# Mutating a minibinder against a Cytophagales response regulatory domain

The target is a response regulatory domain-containing protein from Cytophagales.

Target sequence: MADTKTILIAEDSSVILNLTKKILELQNYKIVTAKNGREVLNQVEKQKIDAILMDLNIPIKNGMDCTREIRNHENKEIAGVPIIAVTGNANNYTMEEFKEAGINAYLPKPLDFDMLVQTVKQYVS

Starting binder sequence: QSAVSISLFFDPEDLEQLIKVLIKSLRELKREIREAKRKGNKEAVREIKRQVRSIARFLRKLAKFAKDDGGGHVDEEDVEKLFEKFRNVLYN

A model of the two together, with the target as the first chain:
């Protein structure tokens, strides 16, 4: 593997953010973190992001709005970044609604960390 | 059985490090449950308890994997003792 893949974790819970970061670091990913939607947008501008774990309920700019803004980005590498939604309300969304927003996959809350590792691997491998 | 991703933790030091982080996370979430209860935020209490149970299940899998595959720094019995300390928080 020539290049280390970078995962952006958007989560406002410090406990879950730190735990998710440590799990993915042990899988040899570089981790960038954001606690709100503005930080997400700043990070995708600042550096190459290979996938985003996007909690849909982050403050300032929620994950759905962040996703739409990223998909409208003029830089096609940013606009096309894989986005994995994290949500406690998956039953309130259809797969078509996720697709229309530009979400590639989702993980329900509470997080199953086995599924988290599998899903990230699928989208950045 | 969804144990495929657990096999990614072959290094005993990495597995031990992850288990320590999980234990720390459980302690921090226990404090968050107590705070949410004190504020009367019943929805937050339920949400955090669900996450604690998911983390606890993951920790049990790692402890069993460590015993079977050479990560001998973590004893499943010690993990169960930790869960007993969390029992009051999880089921109240």
């Amino acid at each position: 593997m020539a290049d280390t893949k970078t995962i952006l974790i958007a989560e406002d819970s410090s406990v879950i953010l730190n735990l998710t970061k440590k799990i993915l670091e042990l899988q040899n990913y570089k981790i960038v973190t954001a606690k709100n939607g503005r930080e997400v947008l700043n990070q995708v501008e600042k550096q190459k992001i290979d996938a985003i774990l996007m909690d849909l309920n982050i403050p300032i700019k929620n994950g759905m709005d962040c996703t739409r803004e990223i998909r409208n980005h003029e830089n096609k590498e940013i606009a096309g970044v894989p986005i994995i939604a994290v949500t406690g309300n998956a039953n309130n969304y259809t797969m078509e609604e996720f697709k229309e927003a530009g979400i590639n996959a989702y993980l329900p809350k509470p997080l199953d960390f086995d599924m988290l590792v599998q899903t990230v691997k699928q989208y950045v491998s | 059985q969804s144990a495929v991703s657990i096999s990614l933790f072959f290094d005993p030091e990495d597995l031990e490090q992850l288990i320590k982080v999980l234990i720390k996370s459980l302690r921090e979430l226990k404090r968050e449950i107590r705070e949410a209860k004190r504020k009367g935020n019943k929805e937050a209490v339920r949400e955090i308890k669900r996450q604690v149970r998911s983390i606890a299940r993951f920790l049990r899998k790692l402890a069993k994997f460590a015993k079977d595959d050479g990560g001998g720094h973590v004893d499943e019995e010690d993990v169960e003792k930790l869960f007993e300390k969390f029992r009051n928080v999880l089921y109240n």

All structures and binding effects here are computed predictions, not experimental measurements.

1. The first variant changes binder Asp14 to Gln and Arg50 to Ala. Asp14, in helix 1, touches target Leu26, and Arg50, in helix 2, touches target Pro110. Predicted affinity rises relative to the start. Both new residues keep those contacts, and binder Gln51 now rests against target Leu111. Removing charges beside nonpolar residues may help, though neither mutation is tested alone. This variant becomes the current lead.

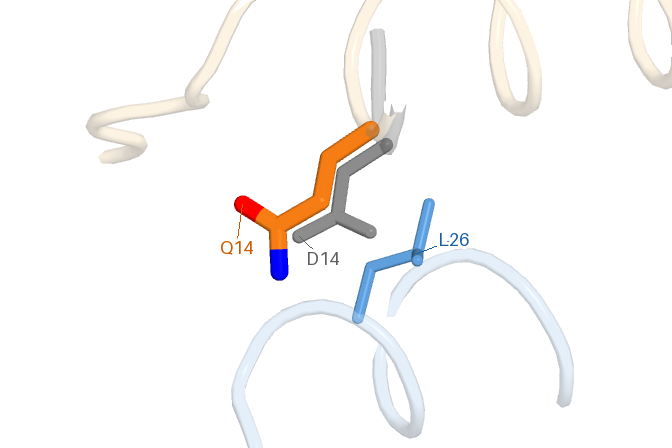
Asp14 to Gln beside target Leu26, with the old side chain gray, the new one orange and the target blue. Only one of the repeated predictions is pictured each time, with dashes for its possible hydrogen bonds; the text follows the consensus of the predictions, so the two can differ.

2. Next come Phe10 to Leu, Leu18 to Phe and Ile55 to Val. Loop residue Phe10 touches target Leu26, Leu18 meets target Ile23 and Leu26, and Ile55 meets target Leu19 and Phe113. The variant is predicted to engage the target far less strongly than the current lead. Leu10 and Phe18 keep their partners, but Val55 loses Leu19. Resizing these side chains probably spoils a close hydrophobic fit.

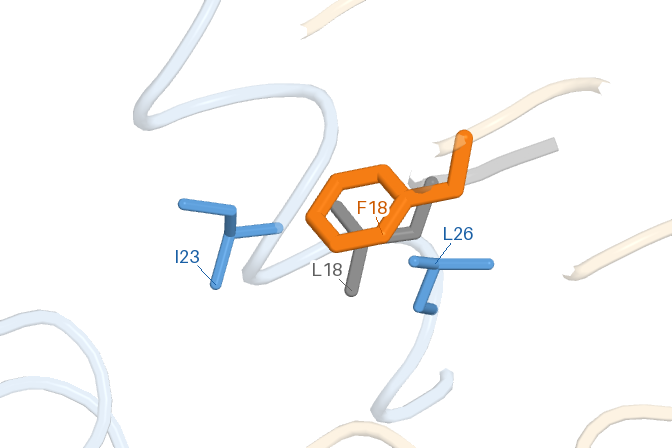
Leu18 to Phe, with target Ile23 and Leu26.

3. This variant combines Leu8 to Arg and Glu28 to His. Loop residue Leu8 lies against target Gln27 and Val117, and Glu28 against target Val15. The modelled interface binds about as well as before, and the lead stays. His28 keeps Val15 while Arg8 has no lasting contact, suggesting that Leu8's contacts are dispensable.

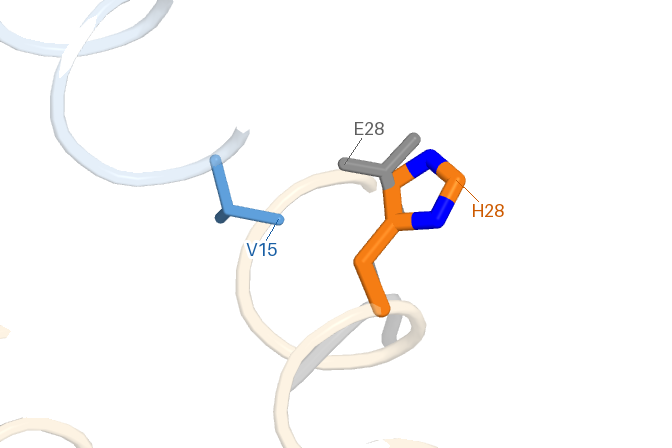
Glu28 to His, with target Val15.

4. Leu8 to Met, Leu22 to Pro and Leu29 to Glu replace that loop leucine and two in helix 1, which touch target Leu19 and Val15 respectively. Together they greatly hinder predicted binding. Met8 loses contact, Pro22 only grazes Val15, and Glu29 hydrogen-bonds to target Ser13 and the Val15 backbone. Proline may disrupt the helix, outweighing the new bonds.

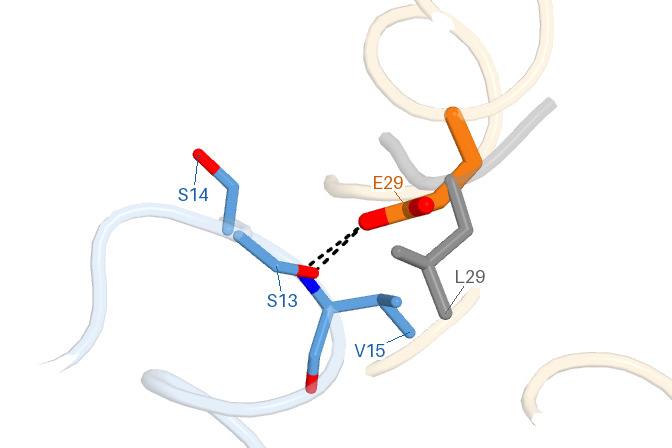
Leu29 to Glu near target Ser13, Ser14 and Val15, with the old binder overlaid on the new pose.

5. Ser7 to Val alters a loop residue that skims target Asp114, Gln118 and Lys121, while Val21 to Glu alters one touching target Lys22. This binder is expected to bind about as strongly as the current lead, which is retained. Val7 makes no stable contact. Glu21 meets Lys22 without forming a salt bridge, perhaps explaining why the opposite charge adds little.

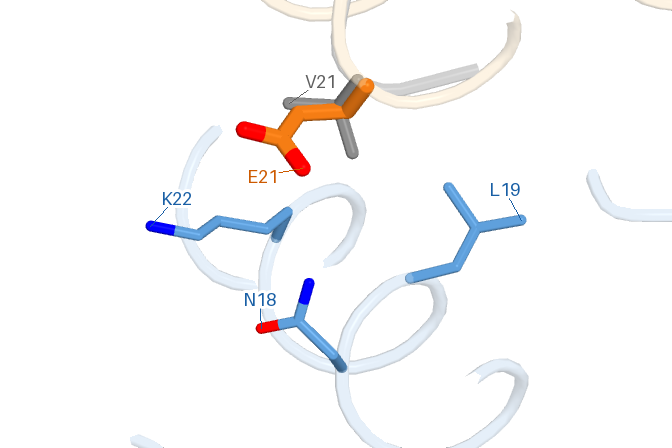
Val21 to Glu, with target Asn18, Leu19 and Lys22.

6. The mutations are Leu8 to Ala, Ile33 to Met and Gln51 to Thr. Leu8 touches target Gln27 and Val117, and Ile33 has no regular partner. Gln51, in helix 2, sits against target Ile16, Pro110 and Leu111, hydrogen-bonding to the Leu111 backbone. Computed affinity falls. Ala8 and Met33 make no lasting contact, and Thr51 merely brushes Ile16 and Pro110. Threonine is probably too short to reach the backbone.

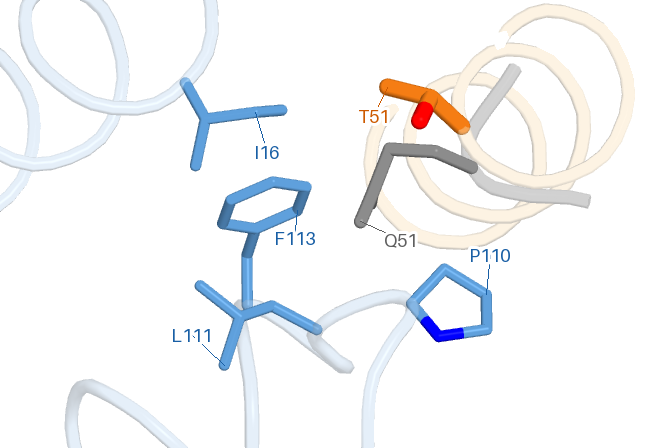
Gln51 to Thr, with target Ile16, Pro110, Leu111 and Phe113.

7. Glu32 to Asp shortens a residue grazing target Val15, and Gln51 to Phe replaces the amide bonded to target Leu111. In the prediction, this variant engages the target less strongly than the current lead. Asp32 still grazes Val15. Phe51 contacts target Ile16, Pro110 and Phe113, but nonpolar bulk apparently cannot replace the hydrogen bond.

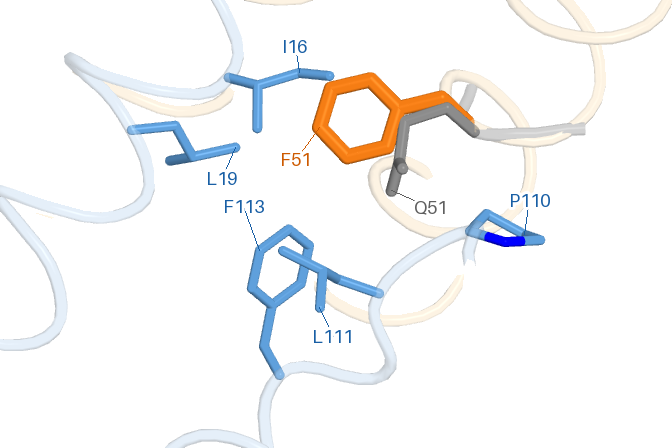
Gln51 to Phe, with target Ile16, Leu19, Pro110, Leu111 and Phe113.

8. Gln17 to Tyr and Ser54 to Tyr enlarge two polar residues. Gln17 hydrogen-bonds to target Lys22, while Ser54 touches target Pro110 and bonds to the target's Leu111 backbone. The interface is predicted to bind much as before, so the lead stands. Tyr17 keeps its bond and adds target Leu26. Tyr54 meets target Pro110, Asp112 and Phe113, bonding to the Phe113 backbone. Losses elsewhere, including binder Gln51's contact with target Ile16, may offset these gains.

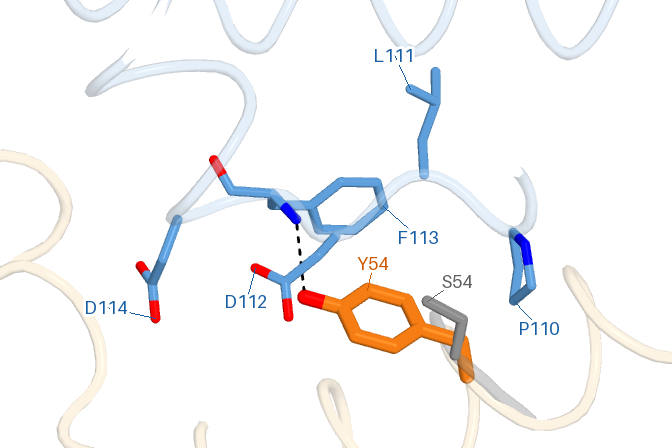
Ser54 to Tyr, with target Pro110 through Asp114.

9. Leu8 to Ser and Gln51 to Glu revisit the loop contact with target Gln27 and Val117 and the bond to target Leu111. The pair hinders modelled binding. Ser8 disengages, and Glu51 keeps target Ile16 and Pro110 but loses Leu111. Glutamate resembles glutamine in size but lacks its hydrogen-bond donor, which suggests that the amide matters.

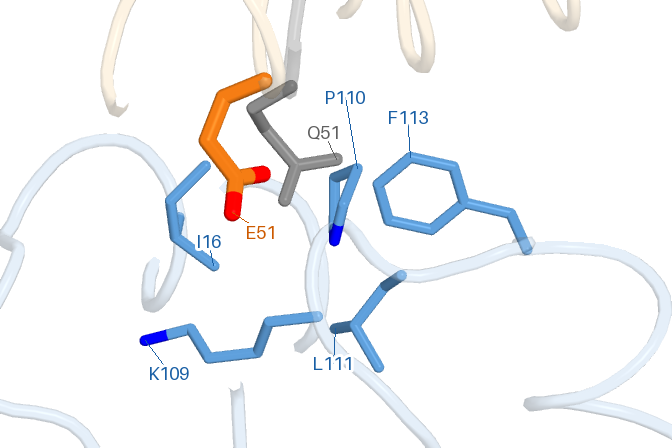
Gln51 to Glu, with target Ile16, Lys109, Pro110, Leu111 and Phe113.

10. This variant carries Val4 to Asn, Leu29 to Trp and Leu90 to Met. Leu29 touches target Val15, while Val4 in the loop and Leu90 in helix 3 have no stable target partners. This binder is predicted to bind more strongly than the current lead and replaces it. Trp29 spans target Val15, Ile16 and Leu19, while Asn4 and Met90 remain unengaged. The pose shifts, and binder Phe9 gains target Val117 and Gln118, plus a bond from its backbone to target Gln27. The broad indole covering a hydrophobic patch is a plausible cause, though it is not tested alone.

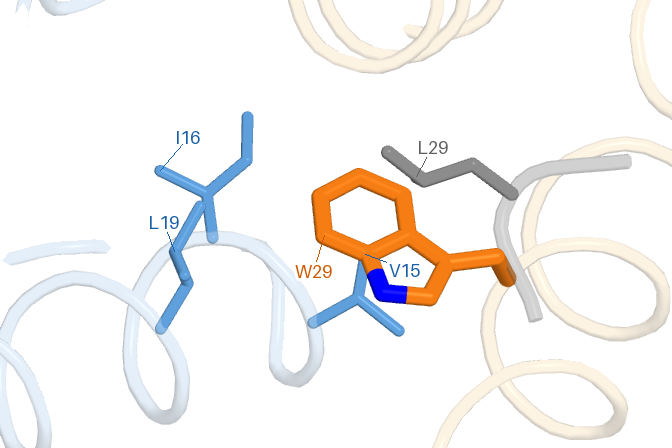
Leu29 to Trp, with target Val15, Ile16 and Leu19.

11. The new lead receives Glu28 to Lys and Gln51 to Thr. Glu28 now only skims target Val15, while Gln51 touches target Ile16, Leu19 and Pro110 and still bonds to target Leu111. Predicted affinity falls sharply. Lys28 brushes target Val15 and Asn18, and Thr51 hardly reaches Ile16 and Pro110. Losing glutamine's reach and hydrogen bond is again the likely cost.

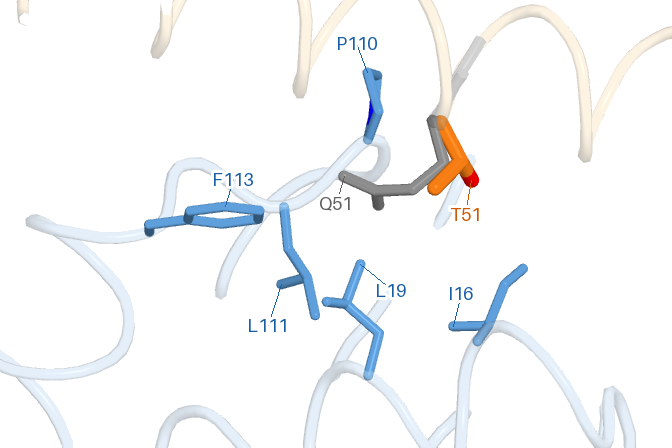
Gln51 to Thr, with target Ile16, Leu19, Pro110, Leu111 and Phe113.

12. Next are Ile6 to Val, Gln17 to Glu and Ala44 to Arg. Only Gln17 has a steady partner, target Leu26. The variant is computed to engage the target far less strongly than the current lead. Val6 meets target Asp114 and Glu17 forms a salt bridge with target Lys22, but the pose shifts. Binder Phe9 loses target Val117 and Gln118, and binder Leu18 loses target Phe113. That packing may be worth more than the salt bridge.

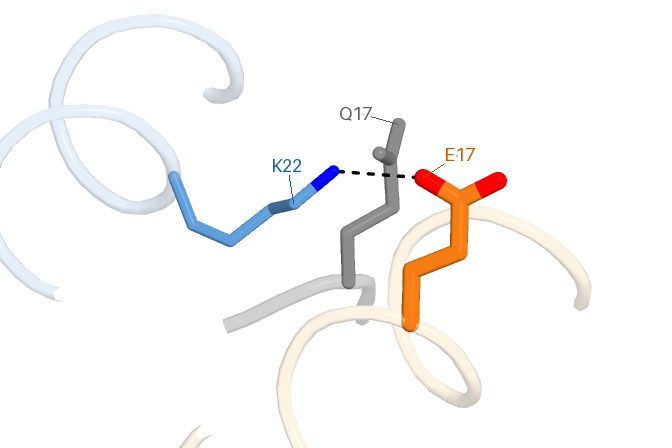
Gln17 to Glu near target Lys22, with the old binder overlaid on the new pose.

13. This variant combines Phe9 to Tyr, Leu22 to Glu and Ile48 to Leu. Phe9 lies against target Asp114, Val117 and Gln118, Leu22 grazes target Leu19, and Ile48 touches target Val15. The modelled interface binds worse. Tyr9 keeps its contacts and adds target Lys121, Glu22 presses on Leu19, and Leu48 switches to target Ile16. Placing a charge against nonpolar Leu19 may be the penalty.

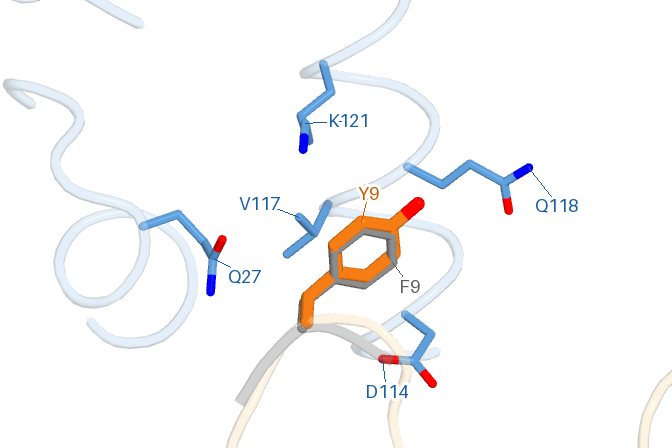
Phe9 to Tyr, with target Gln27, Asp114, Val117, Gln118 and Lys121.

14. Leu22 to Ile and Glu32 to Phe alter helix 1, where Leu22 skims target Leu19 and Glu32 rests on target Val15. The mutations severely hinder predicted binding. Ile22 has no lasting contact, Phe32 keeps Val15, and binder Trp29 loses target Ile16. The new ring may crowd the tryptophan, or beta-branched isoleucine may fit the helix poorly.

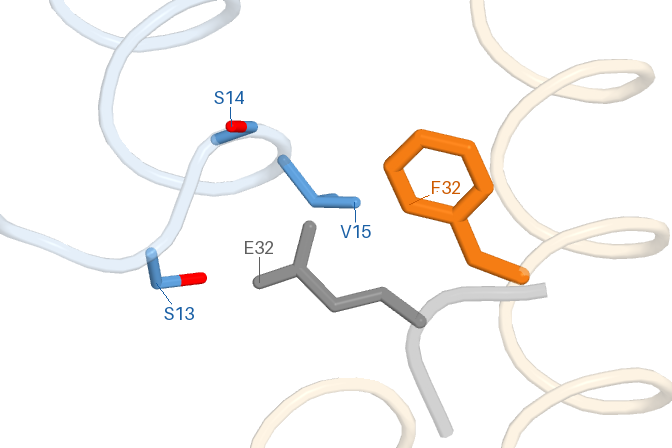
Glu32 to Phe, with target Ser13, Ser14 and Val15.

15. The mutations are Phe9 to Leu, Ile55 to Met and Phe58 to Tyr. Phe9 contacts target Gln27, Asp114, Val117 and Gln118, while Ile55 and Phe58 touch target Leu19 and Phe113 respectively. This binder is expected to bind far more weakly than the current lead. Met55 adds Phe113, but Leu9 retains only Asp114, and Tyr58 leaves Phe113 to graze Asp114. Disturbing both aromatic contacts probably explains the drop.

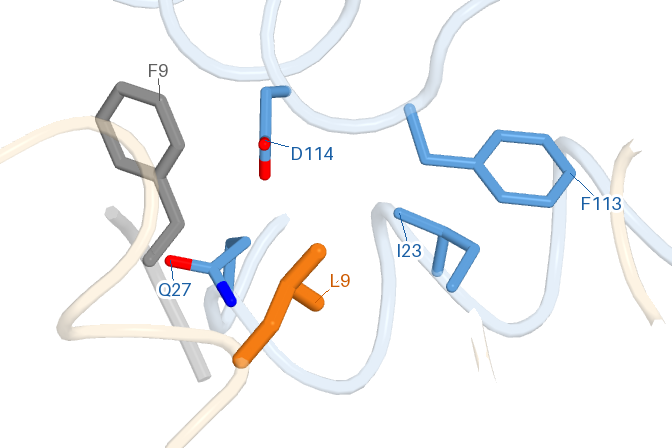
Phe9 to Leu near target Ile23, Gln27, Phe113 and Asp114, with the old binder overlaid on the new pose.

16. Ile6 to Val changes a loop residue without a steady partner, and Ala50 to Arg restores the original side chain against target Pro110. Predicted affinity stays about level, and the lead is kept. Val6 brushes target Asp114 and Arg50 keeps Pro110. Position 50 seems tolerant, hinting that Gln14 mattered more in the first variant, although the pose has since changed.

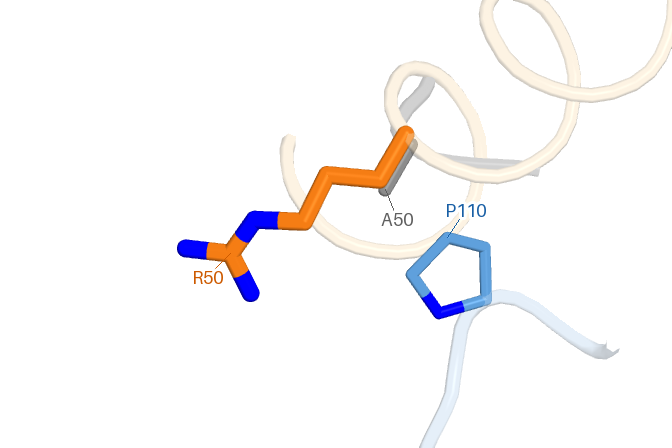
Ala50 to Arg, with target Pro110.

The best design is variant 10, carrying Val4 to Asn, Asp14 to Gln, Leu29 to Trp, Arg50 to Ala and Leu90 to Met. It is predicted to bind far better than the start, with a confidently modelled interface.

Final sequence: QSANSISLFFDPEQLEQLIKVLIKSLREWKREIREAKRKGNKEAVREIKAQVRSIARFLRKLAKFAKDDGGGHVDEEDVEKLFEKFRNVMYN

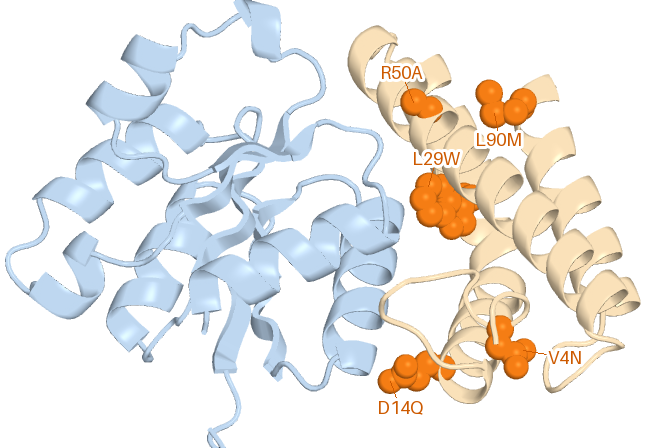
The final complex, with the target pale blue, the binder pale orange and the mutated side chains as orange spheres.

The predictions most consistently favor glutamine at binder position 51, hydrogen-bonded to the target's Leu111 backbone: every variant with Thr, Phe or Glu there fares worse. Around it they favor hydrophobic coverage, with Trp29 over target Val15, Ile16 and Leu19, Ile55 on target Leu19, and Phe10, Leu18 and Phe58 around target Phe113. The favored design also places Phe9 against target Val117 and Gln118, and neutral Gln14 and Gln17 beside target Leu26. Binder positions 8 and 50 appear more forgiving.

Because the mutations come in groups, individual preferences remain inferences. Still, the predictions favor avoiding Pro, Glu or Ile at binder position 22, keeping the aromatic contacts at positions 9 and 58, and not trading established packing for a new salt bridge or hydrogen bond.